The target is a conserved crenarchaeal protein.

Target sequence: MAVVDASVVIKWYTKEEYSDDANRLKRAYSEGLVDLKAPCILPFEVINGLKYTYNLGEEELVIISKILDDFQITYYSFFDTEEIITFSMKYGITIYDSAYITLGKTLGEEVYTADEKLLRKVRSLQWAKHIKDFKI

Starting minibinder: GLTPAEKVKIIIRAIRDAYKVARVRSAGDSEEEKKRLYLEYRKKNADLLADDPDFPADLAEIADLQ

Backbone model:
Amino acid sequence: MAVVDASVVIKWYTKEEYSDDANRLKRAYSEGLVDLKAPCILPFEVINGLKYTYNLGEEELVIISKILDDFQITYYSFFDTEEIITFSMKYGITIYDSAYITLGKTLGEEVYTADEKLLRKVRSLQWAKHIKDFKI
Amino acid sequence: GLTPAEKVKIIIRAIRDAYKVARVRSAGDSEEEKKRLYLEYRKKNADLLADDPDFPADLAEIADLQ
Repeated sequence: MAVVDASVVIKWYTKEEYSDDANRLKRAYSEGLVDLKAPCILPFEVINGLKYTYNLGEEELVIISKILDDFQITYYSFFDTEEIITFSMKYGITIYDSAYITLGKTLGEEVYTADEKLLRKVRSLQWAKHIKDFKI
Repeated sequence: GLTPAEKVKIIIRAIRDAYKVARVRSAGDSEEEKKRLYLEYRKKNADLLADDPDFPADLAEIADLQ
């Protein structure tokens, strides 16, 4: 019952600002209280982010990729492409970020992100929320 | 950059949490695979993890963590 982006999922594996908030969402998922949804690009963005931003090596990335693949996150592939493009152009955000925002609109669900630059650009969209605002 | 200990803790935390998820949301082979992976990885890195209460050697202690 929530769309999640890579900035939140990466914080499950690192200790940084908002990691406690991101882990609140992970705990709710682990306890069966929420279901998680994302565009199919999510695991690629998570692994890429861990590789380049946190300098994790091959062994670490392989293990995390297998764990993430085993999660029961519902992935959406190549949906609503005209609307994804429209949101990207209208709000000046990447196609990747727009896929998350558009998914939330399509499903009528909240999108949680820790990306404050993204949130500033989509502030008028009421379903785009900071992970710090996640509540059960 | 992350220290070797920090990298090991990232990985074992991910495995531990996947085991907890598998116990609640999945059954059978996924849970056993995560159990095996946790024990193997912890044993391999025991010098970095032996004293950390977040990563006990006994998986029963993990089931009691909140």

All structures and binding effects here, however plausible, are computed rather than measured.

Is I11H+I15M predicted to harm or help the complex? To harm it. In the starting design, these two isoleucines on the binder's first helix cover target Glu60, Ile63, Ile64 and Ile67. The mutant has no reliable bound structure. Polar histidine may suit this greasy patch poorly, but its effect cannot be separated from methionine's.

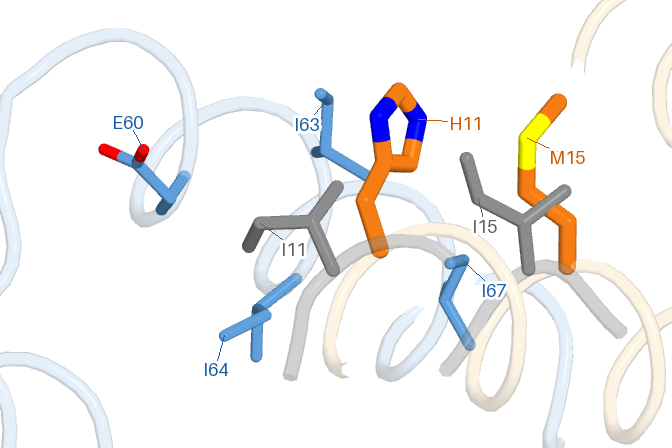
I11H+I15M near target Glu60, Ile63, Ile64 and Ile67, with old side chains gray, new ones orange and target residues blue. Dashes in these pictures mark polar contacts in a single prediction; the description keeps to bonds found in a majority of the models.

Is predicted binding diminished in the S30I mutant? No, it is about the same. On the binder's second helix, Ser30 hydrogen-bonds to target Asp70, whereas isoleucine rests against that residue. The trade appears even, and the starting design stays.

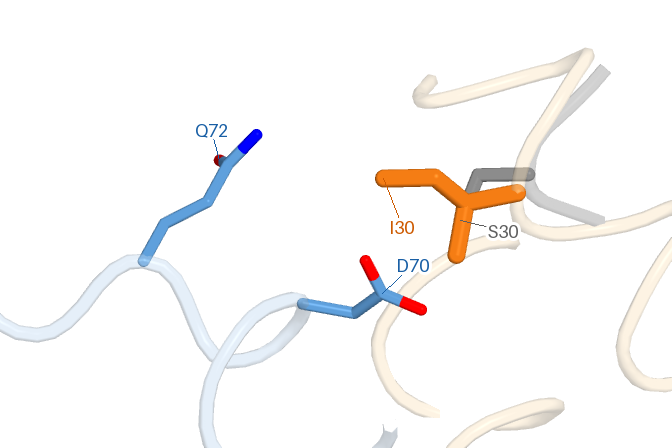
S30I beside target Asp70 and Gln72.

Is I11R+R25M likely to strengthen binding? No, it probably weakens it. Binder Arg25, on the first helix, hydrogen-bonds to the backbone of target Tyr29 and Val34 and forms a salt bridge with Asp35. Methionine's side chain can do neither, while binder Arg11 brings charge toward the target's isoleucines. Either could matter, as the mutant's placement is uncertain.

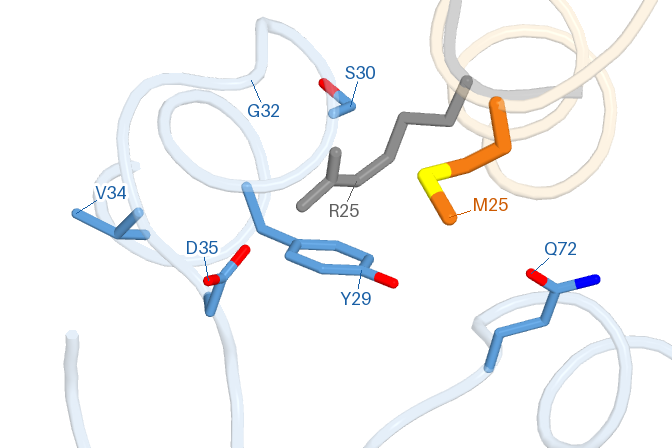
R25M near target Tyr29, Val34 and Asp35.

Is there any binding benefit from I15T+A18E+L37V? None; it is a predicted liability. Binder Ile15 and Ala18 both touch target Ile67, and binder Leu37 grazes target Ile63. Polar side chains may be costly to bury there, though no dependable model shows where they go.

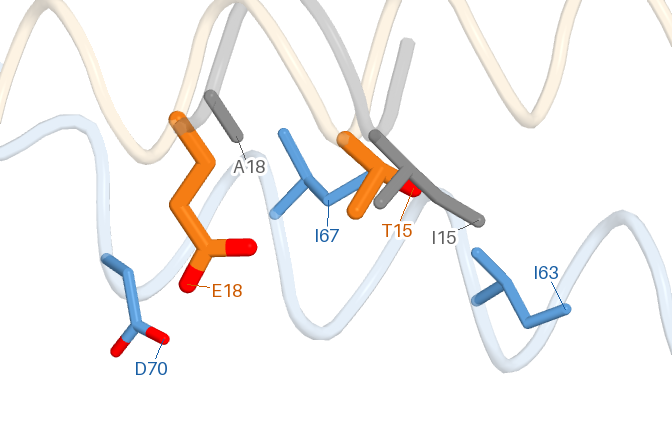
I15T+A18E with target Ile63, Ile67 and Asp70.

Would L2M+R25P be expected to bind more weakly than the best design so far, or more strongly? More weakly, most likely. Binder Leu2, in a loop, lies against target Tyr54. The new contacts are unresolved, but proline cannot supply binder Arg25's polar bonds and tends to disrupt helices.

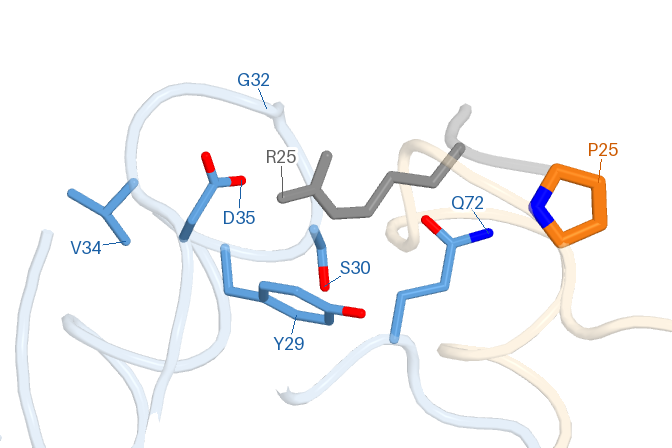
R25P, overlaid on the earlier design's pose, near target Tyr29, Val34 and Asp35.

Hypothetically, would A14F+K34H make binding worse or better? Worse, by prediction, with no clear bound arrangement. Binder Ala14 sits against target Tyr13, where a ring may not fit. Histidine, usually uncharged, is also a poor replacement for binder Lys34 in its salt bridge with target Asp70.

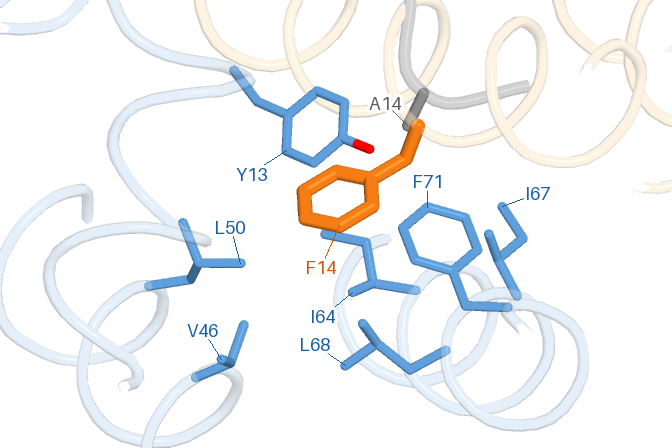
A14F among target Tyr13, Ile64, Ile67 and Phe71.

Is A14W+V21L harmful or helpful to the modelled complex? Harmful. Binder Val21 touches target Tyr29 and Ser30, and the mutant cannot be placed reliably. A second setback with a large ring at binder position 14 suggests crowding near target Tyr13, although neither ring is tested alone.

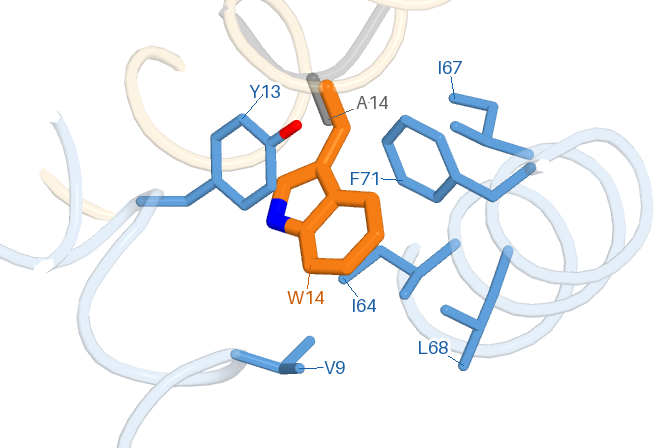
A14W among target Val9, Tyr13, Ile67 and Phe71.

Is computed binding diminished by S30L+Q66Y? Yes, it is. Leucine cannot keep binder Ser30's hydrogen bond to target Asp70, but isoleucine gives that up harmlessly. The binder's terminal Gln66 only brushes target Arg27. With no trustworthy mutant structure, the contacts leave this decline unexplained.

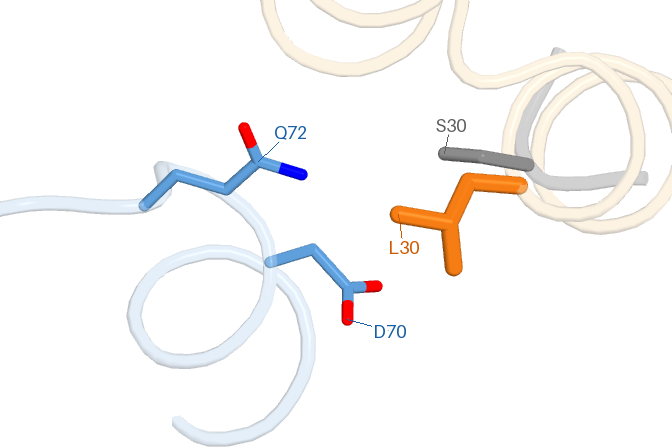
S30L beside target Asp70 and Gln72.

Is V24K likely to strengthen binding? Yes, likely. Val24, on the binder's first helix, touches target Ser30 and Glu31. Lysine keeps the serine contact and forms a salt bridge with the glutamate, which plausibly explains the gain. Binder Arg25 meanwhile exchanges its bonds to target Val34 and Asp35 for a hydrogen bond to Gln72. V24K is carried forward.

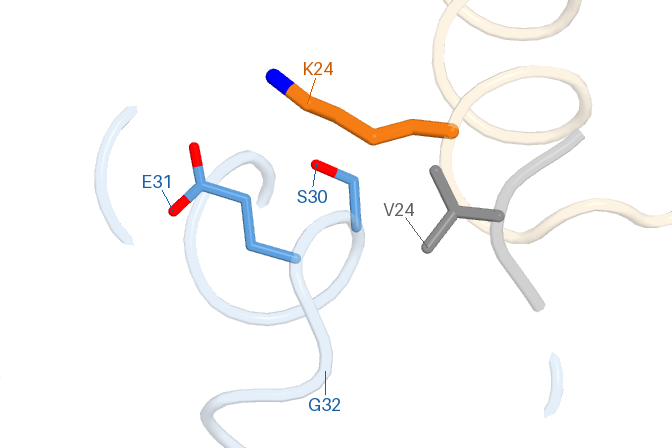
V24K with target Ser30, Glu31 and Gly32.

Does A18M+F55A bring any binding benefit? None; it is a large predicted liability, and its bound position is unclear. Binder Ala18 touches target Ile67, while Phe55, in a binder loop, has no lasting target contact. Losing that ring might unsettle the binder's own fold, but this pair cannot assign blame.

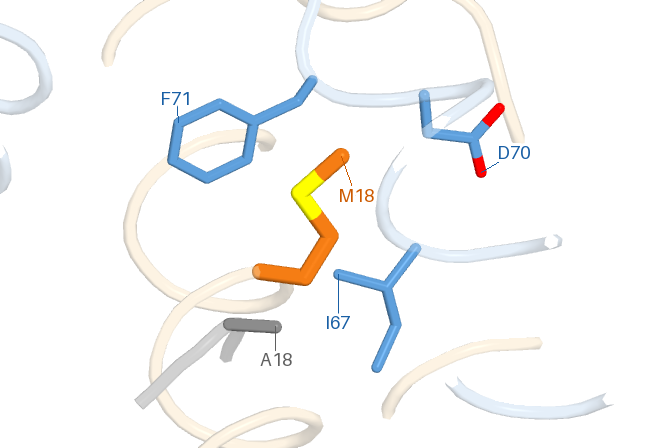
A18M near target Ile67, Asp70 and Phe71.

Is I10V+V21L+R25M predicted to bind more weakly or more strongly than the best design so far? Far more weakly, most likely. Binder Ile10 skims target Tyr13, while binder Val21 and Arg25 lie against target Tyr29 and Ser30. Losing arginine's hydrogen bonds is a plausible cause, though the new geometry is uncertain.

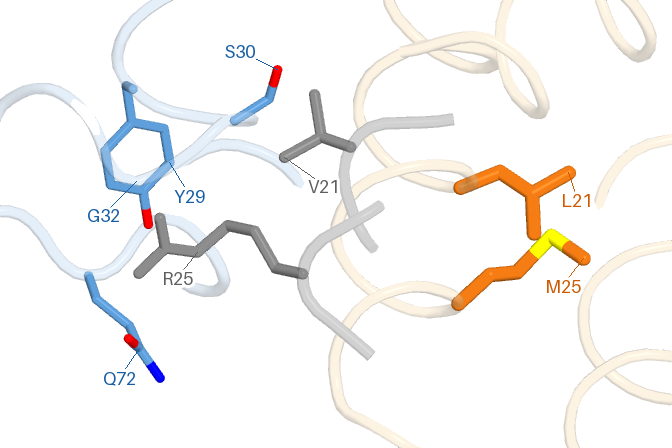
V21L+R25M, overlaid on the earlier design's pose, near target Tyr29, Ser30 and Gln72.

Hypothetically, would A18M+S30I make binding worse or better? Better, by prediction. Where binder Ala18 reaches only target Ile67, the long, flexible Met18 also reaches Asp70 and Phe71. Binder Ile30 replaces a hydrogen bond to target Asp70 with packing, and binder Arg25 loses its bond to target Gln72. Since S30I alone is neutral in the starting design, methionine may be contributing, which also casts suspicion on F55A in the earlier pair. Both substitutions are kept.

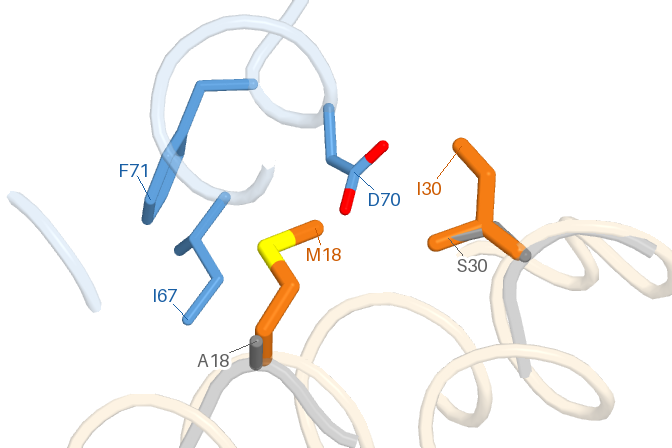
A18M+S30I with target Ile67, Asp70 and Phe71.

Is I11V+E33D expected to harm or help the complex? To harm it greatly. Binder Val11 keeps target Glu60 and Ile63 but loses Ile64. On the binder's second helix, Asp33 withdraws from the like-charged target Asp70, and Ile30 loses its contact there. Yet binder Ile15, Arg25 and Lys34 gain contacts, so these shifts do not readily explain such a drop.

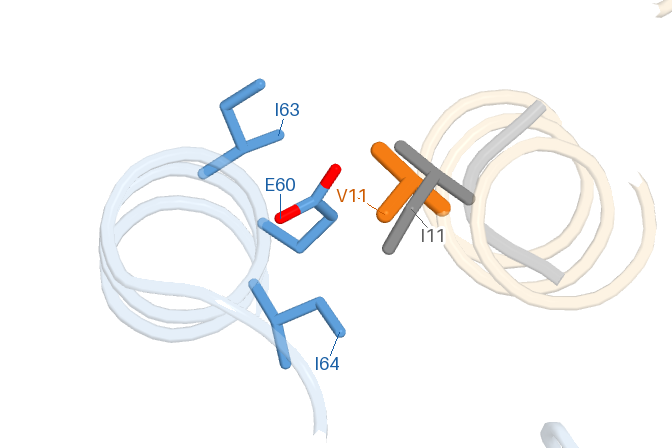
I11V beside target Glu60, Ile63 and Ile64.

Is predicted binding diminished in the I11A+M18Q+V21T mutant? Yes, sharply, and no convincing complex emerges. All three positions supply nonpolar packing from the binder's first helix. Alanine shortens one side chain, while glutamine and threonine add polarity near target Phe71 and Tyr29, which may suit those rings poorly.

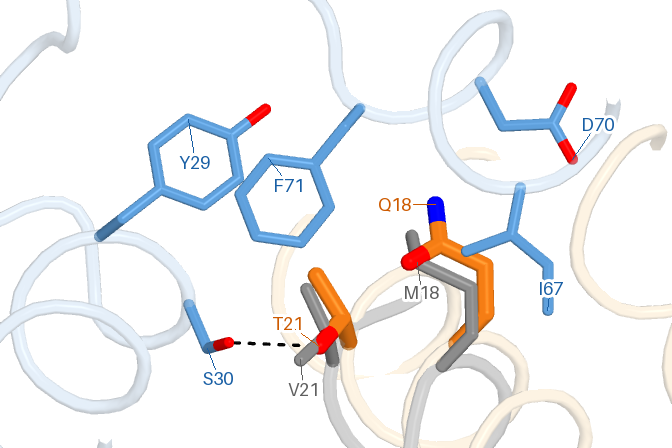
M18Q+V21T near target Tyr29, Ser30, Ile67 and Phe71.

Is I11A+V21I+E33R likely to strengthen binding? Yes, probably. Binder Ile21 keeps target Tyr29 and Ser30 and adds Lys26 and Phe71. Binder Arg33 turns a like-charge encounter with target Asp70 into a salt bridge. Binder Ala11 retains only target Glu60, but binder Lys7, Ile10 and Tyr41 gain packing against target Glu60, Leu56 and Glu59, respectively. Bulk at position 11 thus seems dispensable here. All three substitutions are kept, and none can be credited alone.

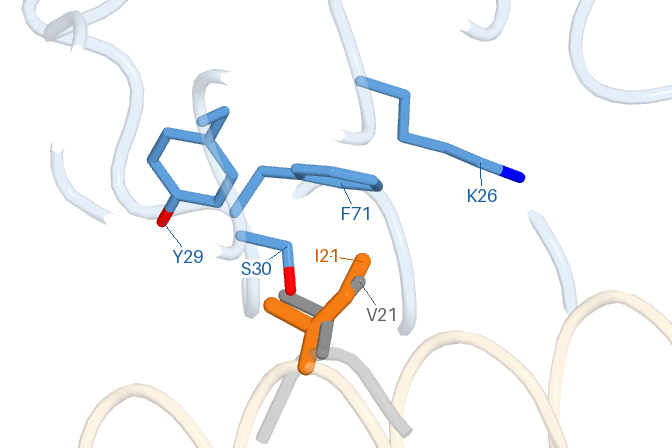
V21I among target Lys26, Tyr29, Ser30 and Phe71.

Is there any binding benefit from I10K+M18L+K24S? None; a heavy loss is predicted. Binder Ile10 nestles against target Tyr13 and Leu56, where charge may be unwelcome. Branched leucine may fit differently from binder Met18, and serine shortens binder Lys24, which now touches only target Ser30. Without a reliable structure, these remain guesses.

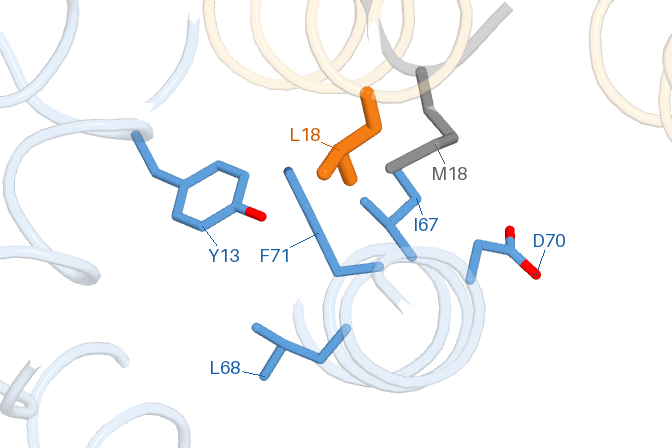
M18L, overlaid on the earlier design's pose, near target Ile67, Asp70 and Phe71.

Would I15A be expected to bind more weakly than the best design so far, or more strongly? Much more weakly, most likely. Binder Ile15 presses against target Ile63, and trimming it to a methyl group leaves no dependable complex. Because this substitution comes alone, it suggests that hydrophobic bulk here anchors the interface.

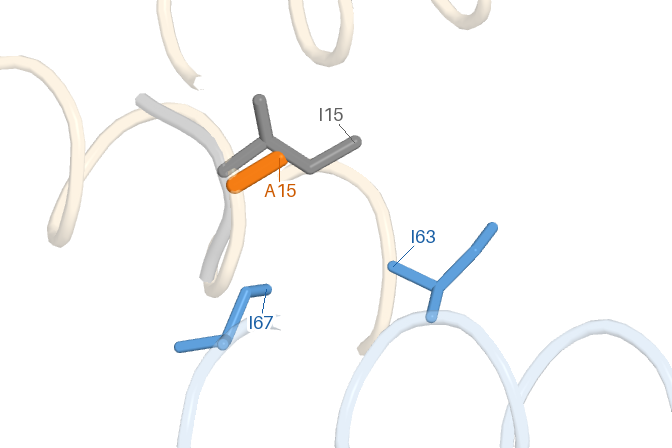
I15A beside target Ile63 and Ile67.

Hypothetically, would M18E+D58F make binding worse or better? Far worse, by prediction, with the binder's placement unresolved. Binder Met18 lies against target Ile67, Asp70 and Phe71, so glutamate could both bury a charge and repel the aspartate. Asp58, in a binder loop, makes no persistent target contact, but its replacement may also matter.

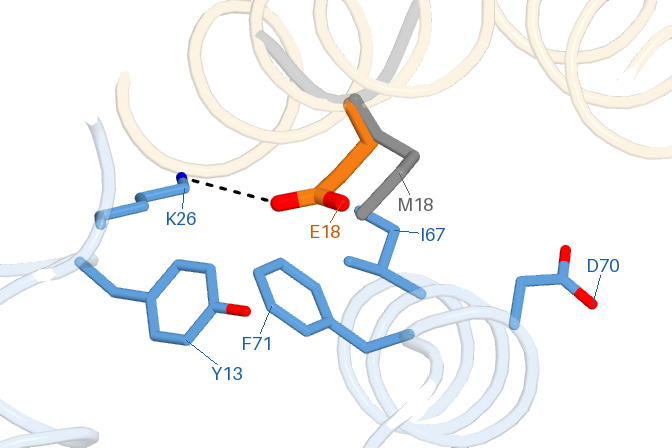
M18E near target Ile67, Asp70 and Phe71.

Is A27Q+D54E harmful or helpful to the predicted complex? Neither; it is roughly neutral. Both binder loop positions start without stable target contacts, and Glu54 gains none. Binder Gln27 and Tyr41 gain hydrogen bonds to target Gln72 and Glu60, respectively, perhaps merely replacing bonds to water. The pair is not kept.

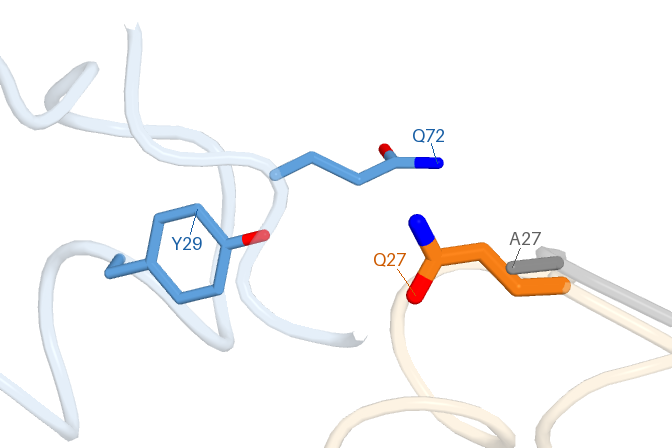
A27Q with target Tyr29 and Gln72.

The best design overall carries I11A+A18M+V21I+V24K+S30I+E33R. It is predicted to bind far better than the start, with a confidently modelled interface.

Final sequence: GLTPAEKVKIAIRAIRDMYKIARKRSAGDIEERKKRLYLEYRKKNADLLADDPDFPADLAEIADLQ

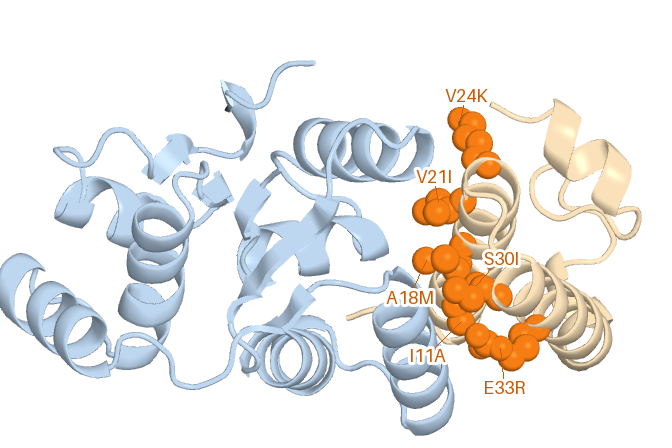
The final complex, with the target pale blue, the binder pale orange and side chains that differ from the start as orange spheres.

The predictions favor a nonpolar face on the binder's first helix: Ile10 against target Tyr13 and Leu56, Ile15 against target Ile63, Met18 against target Ile67 and Phe71, and Ile21 against target Tyr29 and Phe71. Binder position 14 seems best kept small, and position 11 accepts alanine alongside Ile21 and Arg33.

Around this face, they favor complementary charges. Binder Arg33 and Lys34 pair with target Asp70, binder Lys44 with target Glu59, and binder Asp17 with target Lys26, while binder Lys7 and Arg25 hydrogen-bond to the target's backbone. Lysine is also favored at binder position 24, although its salt bridge to target Glu31 does not persist.

The clearest thing to avoid is shrinking binder Ile15. Combined substitutions also argue, less directly, against large rings at binder position 14, polar or charged residues at 10, 11 and 18, and the loss of Arg25 or Phe55.